Editing a nanobody against an Acidobacteriota response regulatory protein

The target is a response regulatory domain-containing protein from an Acidobacteriota bacterium.

Target sequence: MPRVLIVDDQKFVRDALRDLLAAKEPYWELSEAANGHEAVDLVRRTTPEVVVLDIVMDGMGGVAAAYEIQAIAPETKIVFISTHYTVGEASIITHLVGTGAFVQKADTARLLIPTIKRLLEEAGQPA

Starting nanobody, numbered sequentially rather than by an antibody scheme: EVQLVESGGGVVQPGGSLRLSCVASRIISSDSLFAWYRQTPGNQRDWLATILYEHLKLYADSVKGRFTVSRDNAKNTVYLQMNSLRPEDTALYYCRDMNRDYWGQGTLVTVSS

Every structure and outcome here is a computed prediction, and none has been measured.

Problem: What does D101F, in the binder's CDR3 loop, do to the complex?

Solution: Predicted stability is essentially unchanged. Asp101 only grazes target His84, while phenylalanine rests against target Ile55 and Glu89. Binder Asp31 and Met98 also pick up target Ala64 and Glu89, respectively. The added contact brings no clear benefit, so the starting sequence remains the working design.

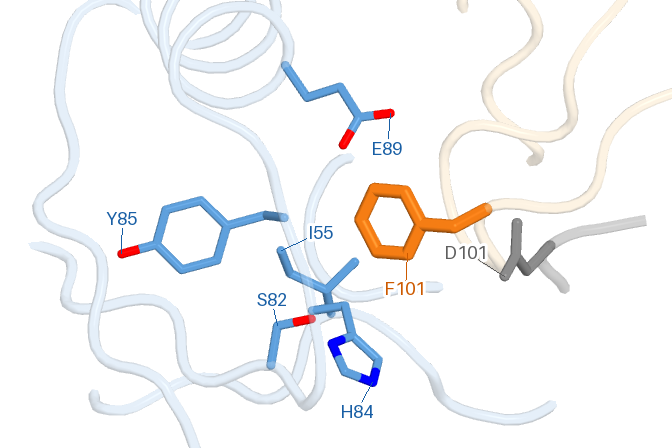
D101F near target Ile55, His84 and Glu89, with the old side chain gray, the new one orange and target residues blue. Only one of the repeated predictions is pictured each time, with dashes for its possible hydrogen bonds; the text goes by what most predictions agree on, which may be fewer bonds.

Problem: How does D31S, in CDR1, fare?

Solution: It is computed to be neutral. Serine lies against target Met60 just as aspartate does, which suggests that this contact needs no negative charge. Asp31 stays.

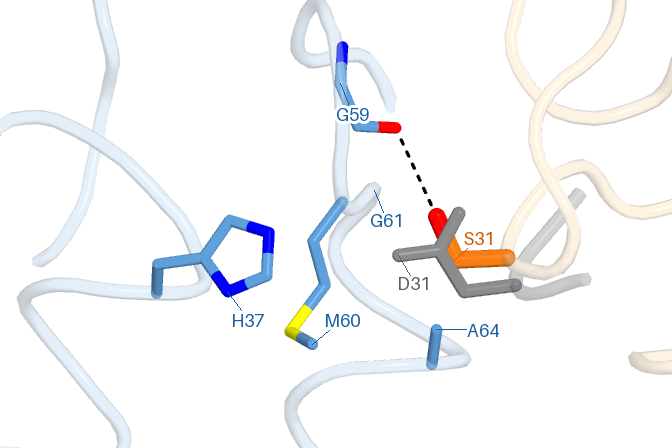
D31S beside target His37, Met60 and Ala64.

Problem: What happens when D31M is paired with L58A in CDR2?

Solution: The prediction hardly moves, and neither edit is kept. Met31 reaches beyond target Met60 to His37 and Ala64, while Ala58 trades leucine's contacts with target Ile92 and His95 for Leu96. Elsewhere, binder Asp101 gains a hydrogen bond to target His84, and binder Leu52 leaves target Tyr67. Gains and losses may cancel.

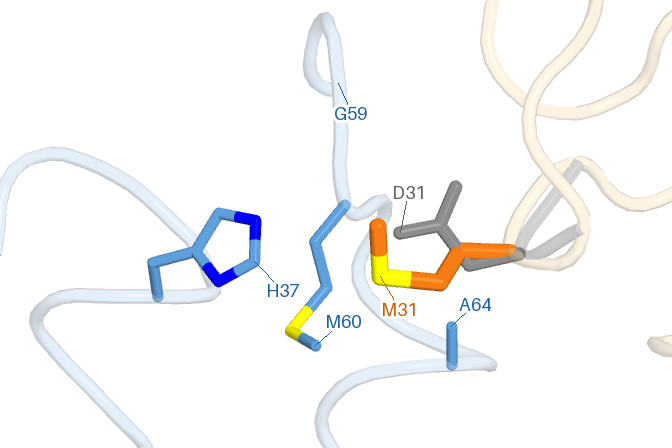
D31M with target His37, Gly59, Met60 and Ala64.

Problem: Does moving a side-chain branch with L56I, in CDR2, matter?

Solution: The edit is predicted to neither stabilize nor destabilize the complex. Isoleucine preserves the hydrophobic contact with target Tyr67 and adds target Leu96. It appears to be an equivalent substitute, and Leu56 remains.

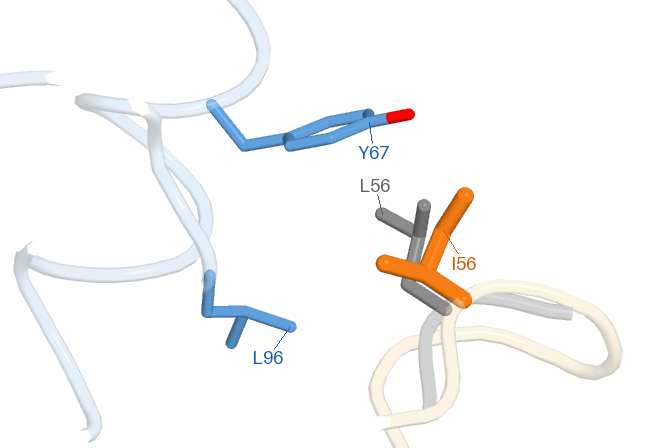
L56I next to target Tyr67 and Leu96.

Problem: What about L56M at the same position?

Solution: This edit is predicted to destabilize the complex and is dropped. Leucine sits against target Tyr67, but the methionine variant cannot be placed reliably, so its contacts are unknown. Since leucine and isoleucine both serve, the site may prefer a compact, branched side chain to a long, flexible one.

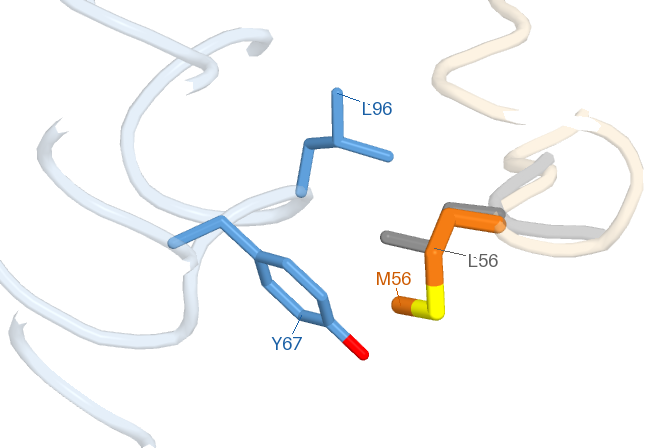
L56M with target Tyr67 and Leu96.

Problem: What comes of lengthening a CDR3 acid with D101E?

Solution: The computed effect is negligible. Glutamate carries the same charge as aspartate and likewise only brushes target His84, so the working design keeps Asp101.

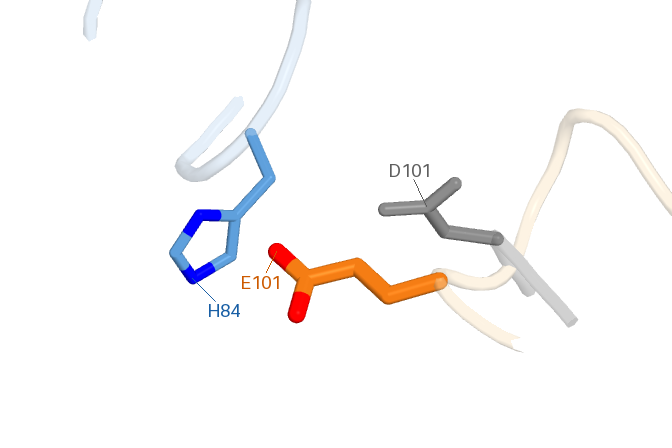
D101E near target His84, with the old binder overlaid on the new pose.

Problem: How does the complex respond to R100G, which removes a CDR3 side chain?

Solution: Its predicted stability holds level. The salt bridge from Arg100 to target Asp58 disappears, leaving glycine in faint contact with target Val56, while binder Leu56 gains target Leu96. The bridge seems dispensable in this setting, but the edit is not adopted.

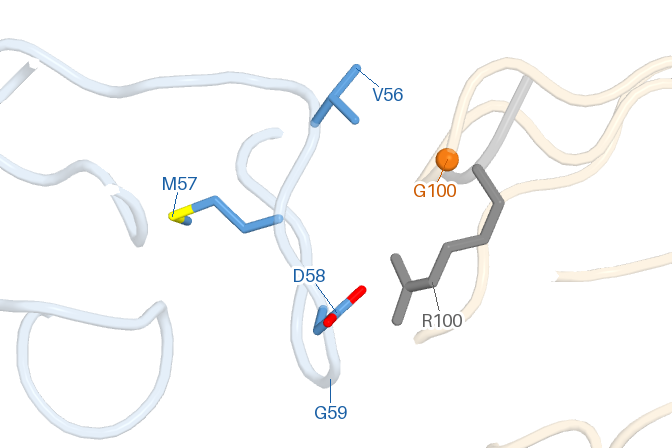
R100G beside the target loop from Val56 to Gly59.

Problem: What do Y53V in CDR2 and R100V in CDR3 do together?

Solution: The pair is computed to be strongly unfavorable and is discarded. In the working design, Tyr53 leans on target Tyr67 and hydrogen bonds to target Glu68, while Arg100 pairs with target Asp58. Valine's side chain can make neither polar interaction, and the variant has no dependable modelled arrangement. The tolerance of R100G casts suspicion on Y53V, though this step cannot separate the edits.

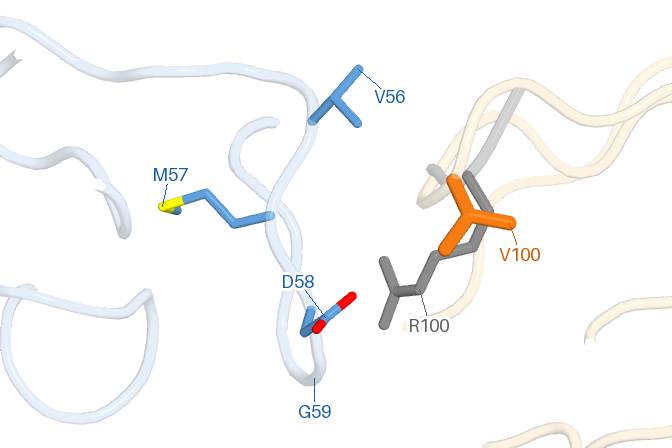
R100V with target Val56, Met57, Asp58 and Gly59.

Problem: What is the effect of adding a charge to CDR3 with N99D?

Solution: It is predicted to stabilize the complex and enters the working design. Asn99 skims target Val56, Met57, Gly59, Gly61 and Tyr85. Aspartate is similarly peripheral, near target Ile55, Val56, Met57 and Gly61. These faint contacts do not explain the gain.

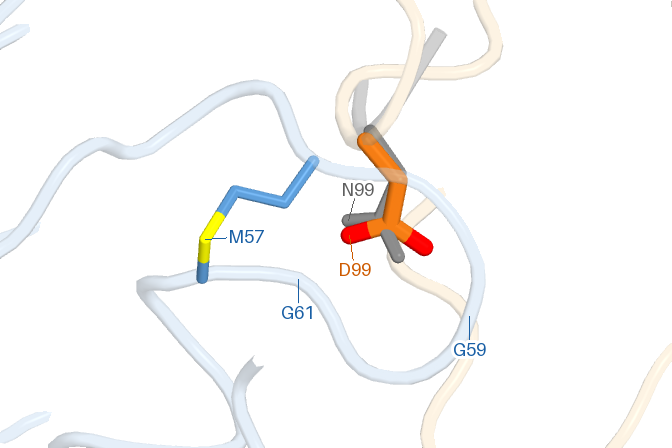
N99D near target Met57, Gly59 and Gly61.

Problem: What if that position changes again, with D99P?

Solution: Proline is computed to be favorable and replaces aspartate in the working design. Where Asp99 hovers at the edge of the target loop, Pro99 settles against its Ile55, and binder His55 gains a hydrogen bond to target Tyr67. A nonpolar ring plausibly suits isoleucine better than a charge does, and it may also stiffen CDR3.

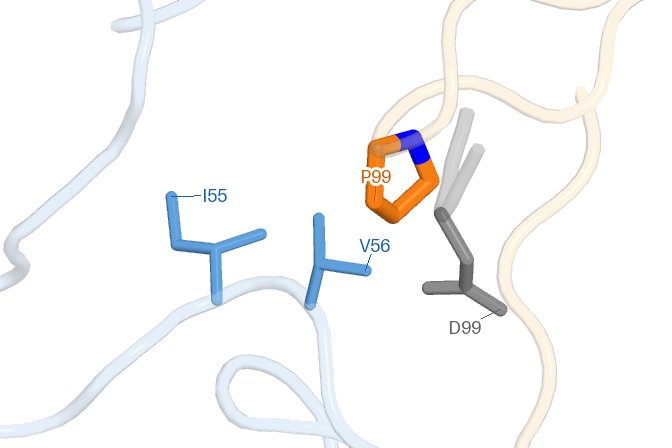
D99P by target Ile55 and Val56, with the old binder superimposed on the new pose.

Problem: How do two phenylalanines, L33F in CDR1 and Y53F in CDR2, fare?

Solution: Together they are predicted to destabilize the complex severely, and both are rejected. Binder Leu33 normally meets target Val63, where a larger ring might crowd the interface. Phe53 lacks the hydroxyl that tyrosine offers target Glu68. Either edit could be responsible, and the modelled pose is too uncertain to say more.

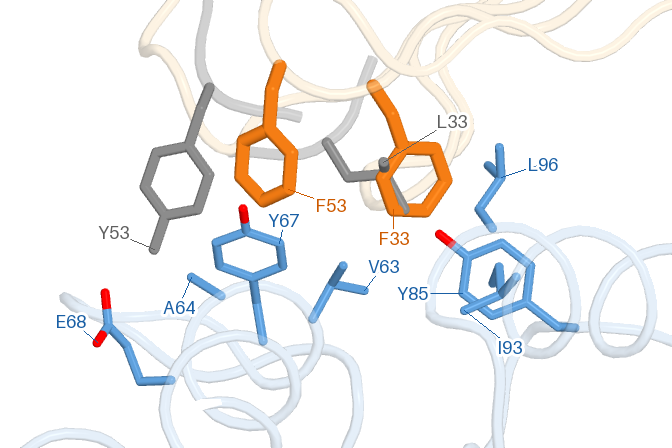
Y53F and L33F among target Val63, Tyr67, Glu68 and Ile93.

Problem: What follows from combining D31Y in CDR1 with R96K in CDR3?

Solution: The combination is computed to be favorable, and both edits carry forward. Tyr31 spreads across target His37, Gly59, Met60 and Ala64, whereas aspartate rests only on Met60. Lys96 preserves arginine's salt bridge to target Glu89, which now also accepts a hydrogen bond from binder framework residue Tyr37. Binder Arg100 loses a hydrogen bond to the backbone of target Met57. Broader packing and better pairing around Glu89 may both help, but neither edit is tested alone.

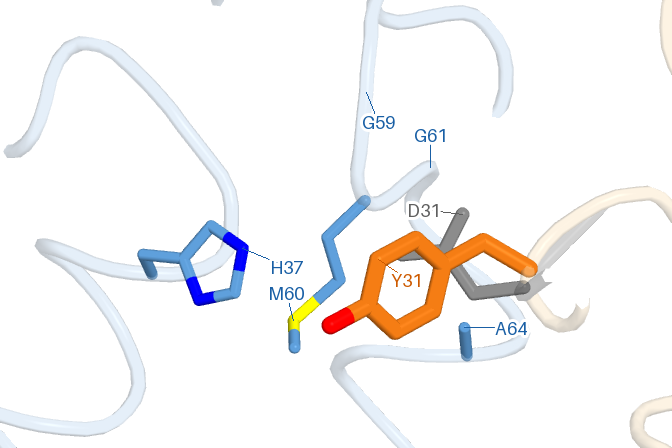
D31Y with target His37, Gly59, Met60 and Ala64.

Problem: What does reversing a CDR3 charge with R100D do?

Solution: The reversal is predicted to destabilize the complex, so Arg100 stays. Arginine lies along target Val56 and bridges to Asp58, while aspartate scarcely reaches Val56. Target Glu89 loses its hydrogen bond from binder Tyr37, though it also escapes the nearby charge of binder Asp101. Given that glycine is tolerated in an earlier design, the cost may come from placing an acid near target Asp58 more than from losing the bridge.

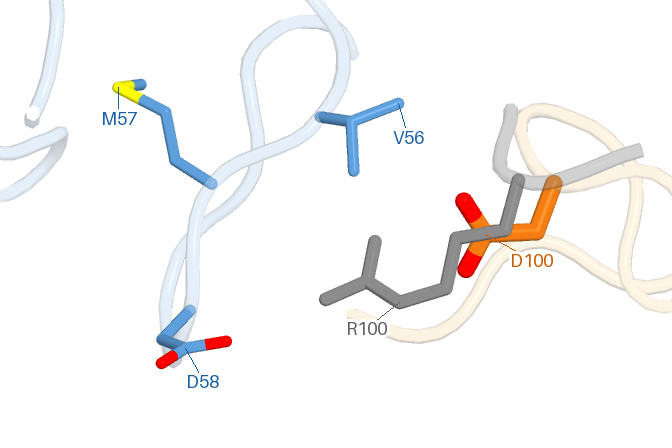
R100D alongside target Val56, Met57 and Asp58.

Problem: How does returning to aspartate with P99D play out in this design?

Solution: The reversion is computed to be unfavorable. Proline's seat on target Ile55 gives way to glancing contact with Ile55 and Val56. Binder Tyr37, Met98 and Arg100 also lose their respective interactions with target Glu89, Ile92 and Val56. Proline may therefore help position its neighbors, and it is retained.

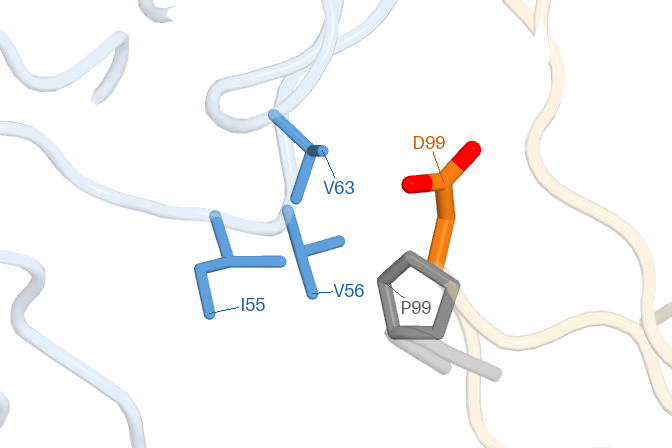
P99D near target Ile55, Val56 and Val63.

Problem: And what if P99D comes with D101F?

Solution: This pair is also predicted to destabilize the complex and is set aside. Asp101 sits against target His84, close to the like charge of Glu89. Phenylalanine removes that charge and contacts target Val56, His84 and Tyr85. However, Asp99 again has little hold on target Ile55, binder Tyr37 loses its bond to Glu89, and binder Leu58 and Met98 leave target Ile92. The new ring apparently cannot make up for losing proline.

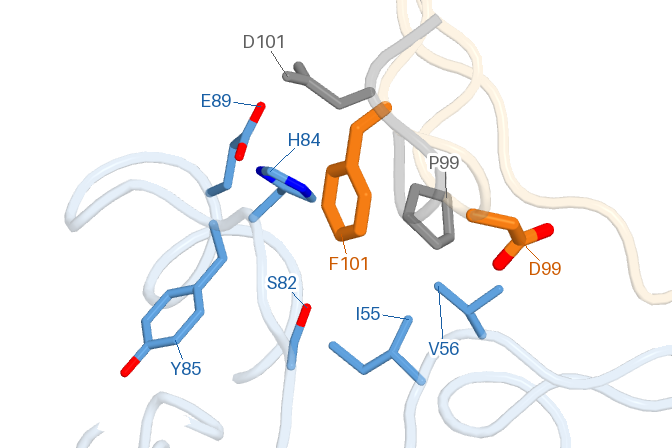
D101F and P99D with target Ile55, Val56, His84, Tyr85 and Glu89.

Problem: Does L58M, in CDR2, shift the balance?

Solution: It is computed to make little difference. Methionine keeps leucine's contacts with target His95 and Leu96 but gives up Ile92, while binder Arg100 regains its hydrogen bond to the backbone of target Met57. The position seems accommodating, and Leu58 stays.

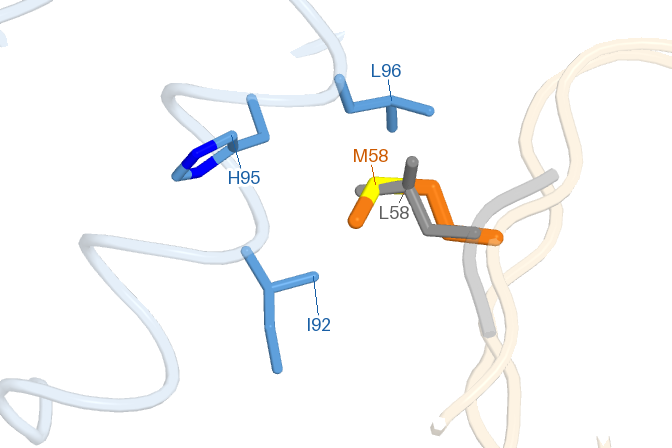
L58M beside target Ile92, His95 and Leu96.

Problem: What happens when K96L swaps a CDR3 charge for a hydrophobic side chain?

Solution: The computed effect is unfavorable, and lysine is kept. Leucine cannot form the salt bridge to target Glu89 and finds no lasting partner. Binder Tyr37 loses its bond to Glu89 and binder Asp101 leaves target His84, although Arg100 recovers its bond to the target's Met57 backbone. With both arginine and lysine forming the bridge, positive charge is probably what matters here.

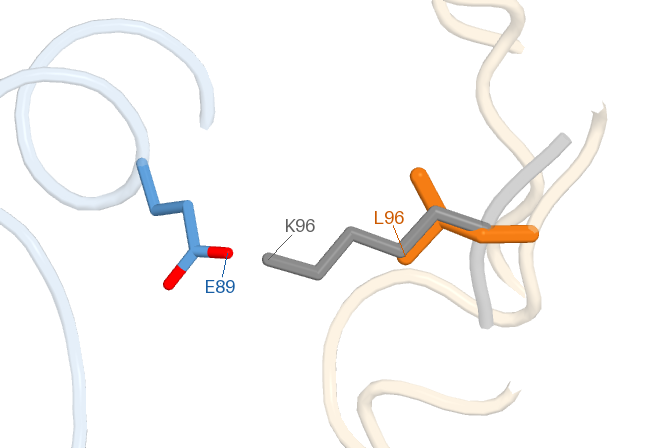
L96 in place of lysine (K96L), shown with target Glu89.

Problem: What does Y53A, in CDR2, do on its own?

Solution: It is predicted to destabilize the complex greatly. Alanine makes no consistent contact with the target, forfeiting both the packing against Tyr67 and the hydrogen bond to Glu68. Binder Tyr31 also slips off target Gly59. This single edit points to Tyr53 as an anchor, in line with both paired edits that replace it, and tyrosine stays.

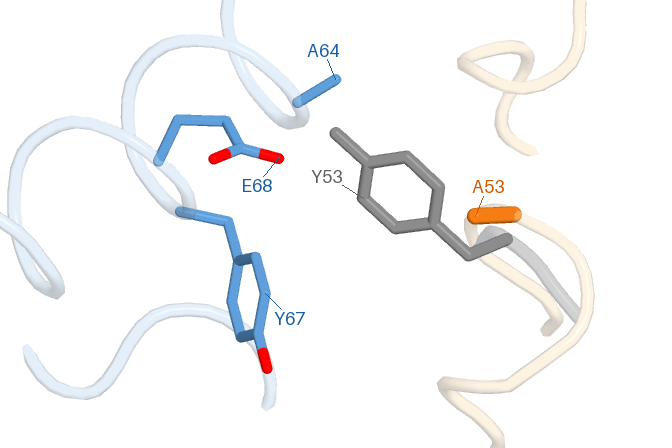
Y53A with target Ala64, Tyr67 and Glu68.

Problem: How does shortening a CDR2 acid with E54D affect the complex?

Solution: The edit is computed to be neutral and is not taken up. Neither glutamate nor aspartate engages the target persistently, which probably explains the indifference.

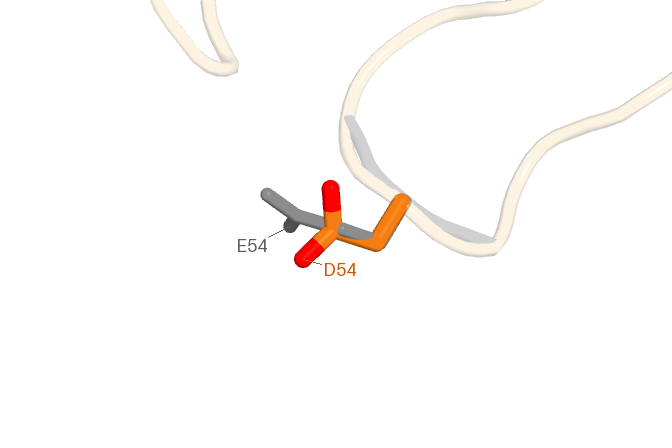
E54D, with no target residue near enough to draw.

The best design overall is the working design carrying D31Y, R96K and N99P, the last reached by way of aspartate. Its complex is computed to be far more favorable than the starting one, and its interface is predicted with confidence.

Final sequence: EVQLVESGGGVVQPGGSLRLSCVASRIISSYSLFAWYRQTPGNQRDWLATILYEHLKLYADSVKGRFTVSRDNAKNTVYLQMNSLRPEDTALYYCKDMPRDYWGQGTLVTVSS

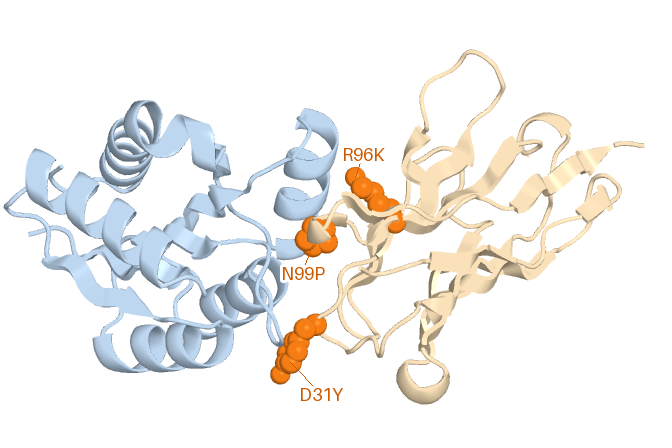
The final complex, with the target pale blue, the binder pale orange and side chains that differ from the start as orange spheres.

Against this target, the predictions favor a binder that covers the helical surface with hydrophobic side chains and gives its glutamates polar partners. The clearest preferences are tyrosine at binder position 53, meeting target Tyr67 and Glu68, and a positive residue at 96, joining binder Tyr37 at target Glu89. Proline is preferred at 99, against target Ile55. Tyrosine at 31 covers the patch around target Met60, though its benefit is seen only together with Lys96.

Binder Leu33, Trp47, Thr50, Leu52, Leu58 and Met98 supply the surrounding packing, chiefly on target Val63, Ile92 and Leu96, and position 56 favors leucine or isoleucine beside target Tyr67. Binder positions 54, 58 and 101 accept the substitutions tried singly, without a predicted gain. The predictions argue against replacing Tyr53 or Pro99, removing the charge at 96, putting methionine at 56, or placing an acid at 100 near target Asp58.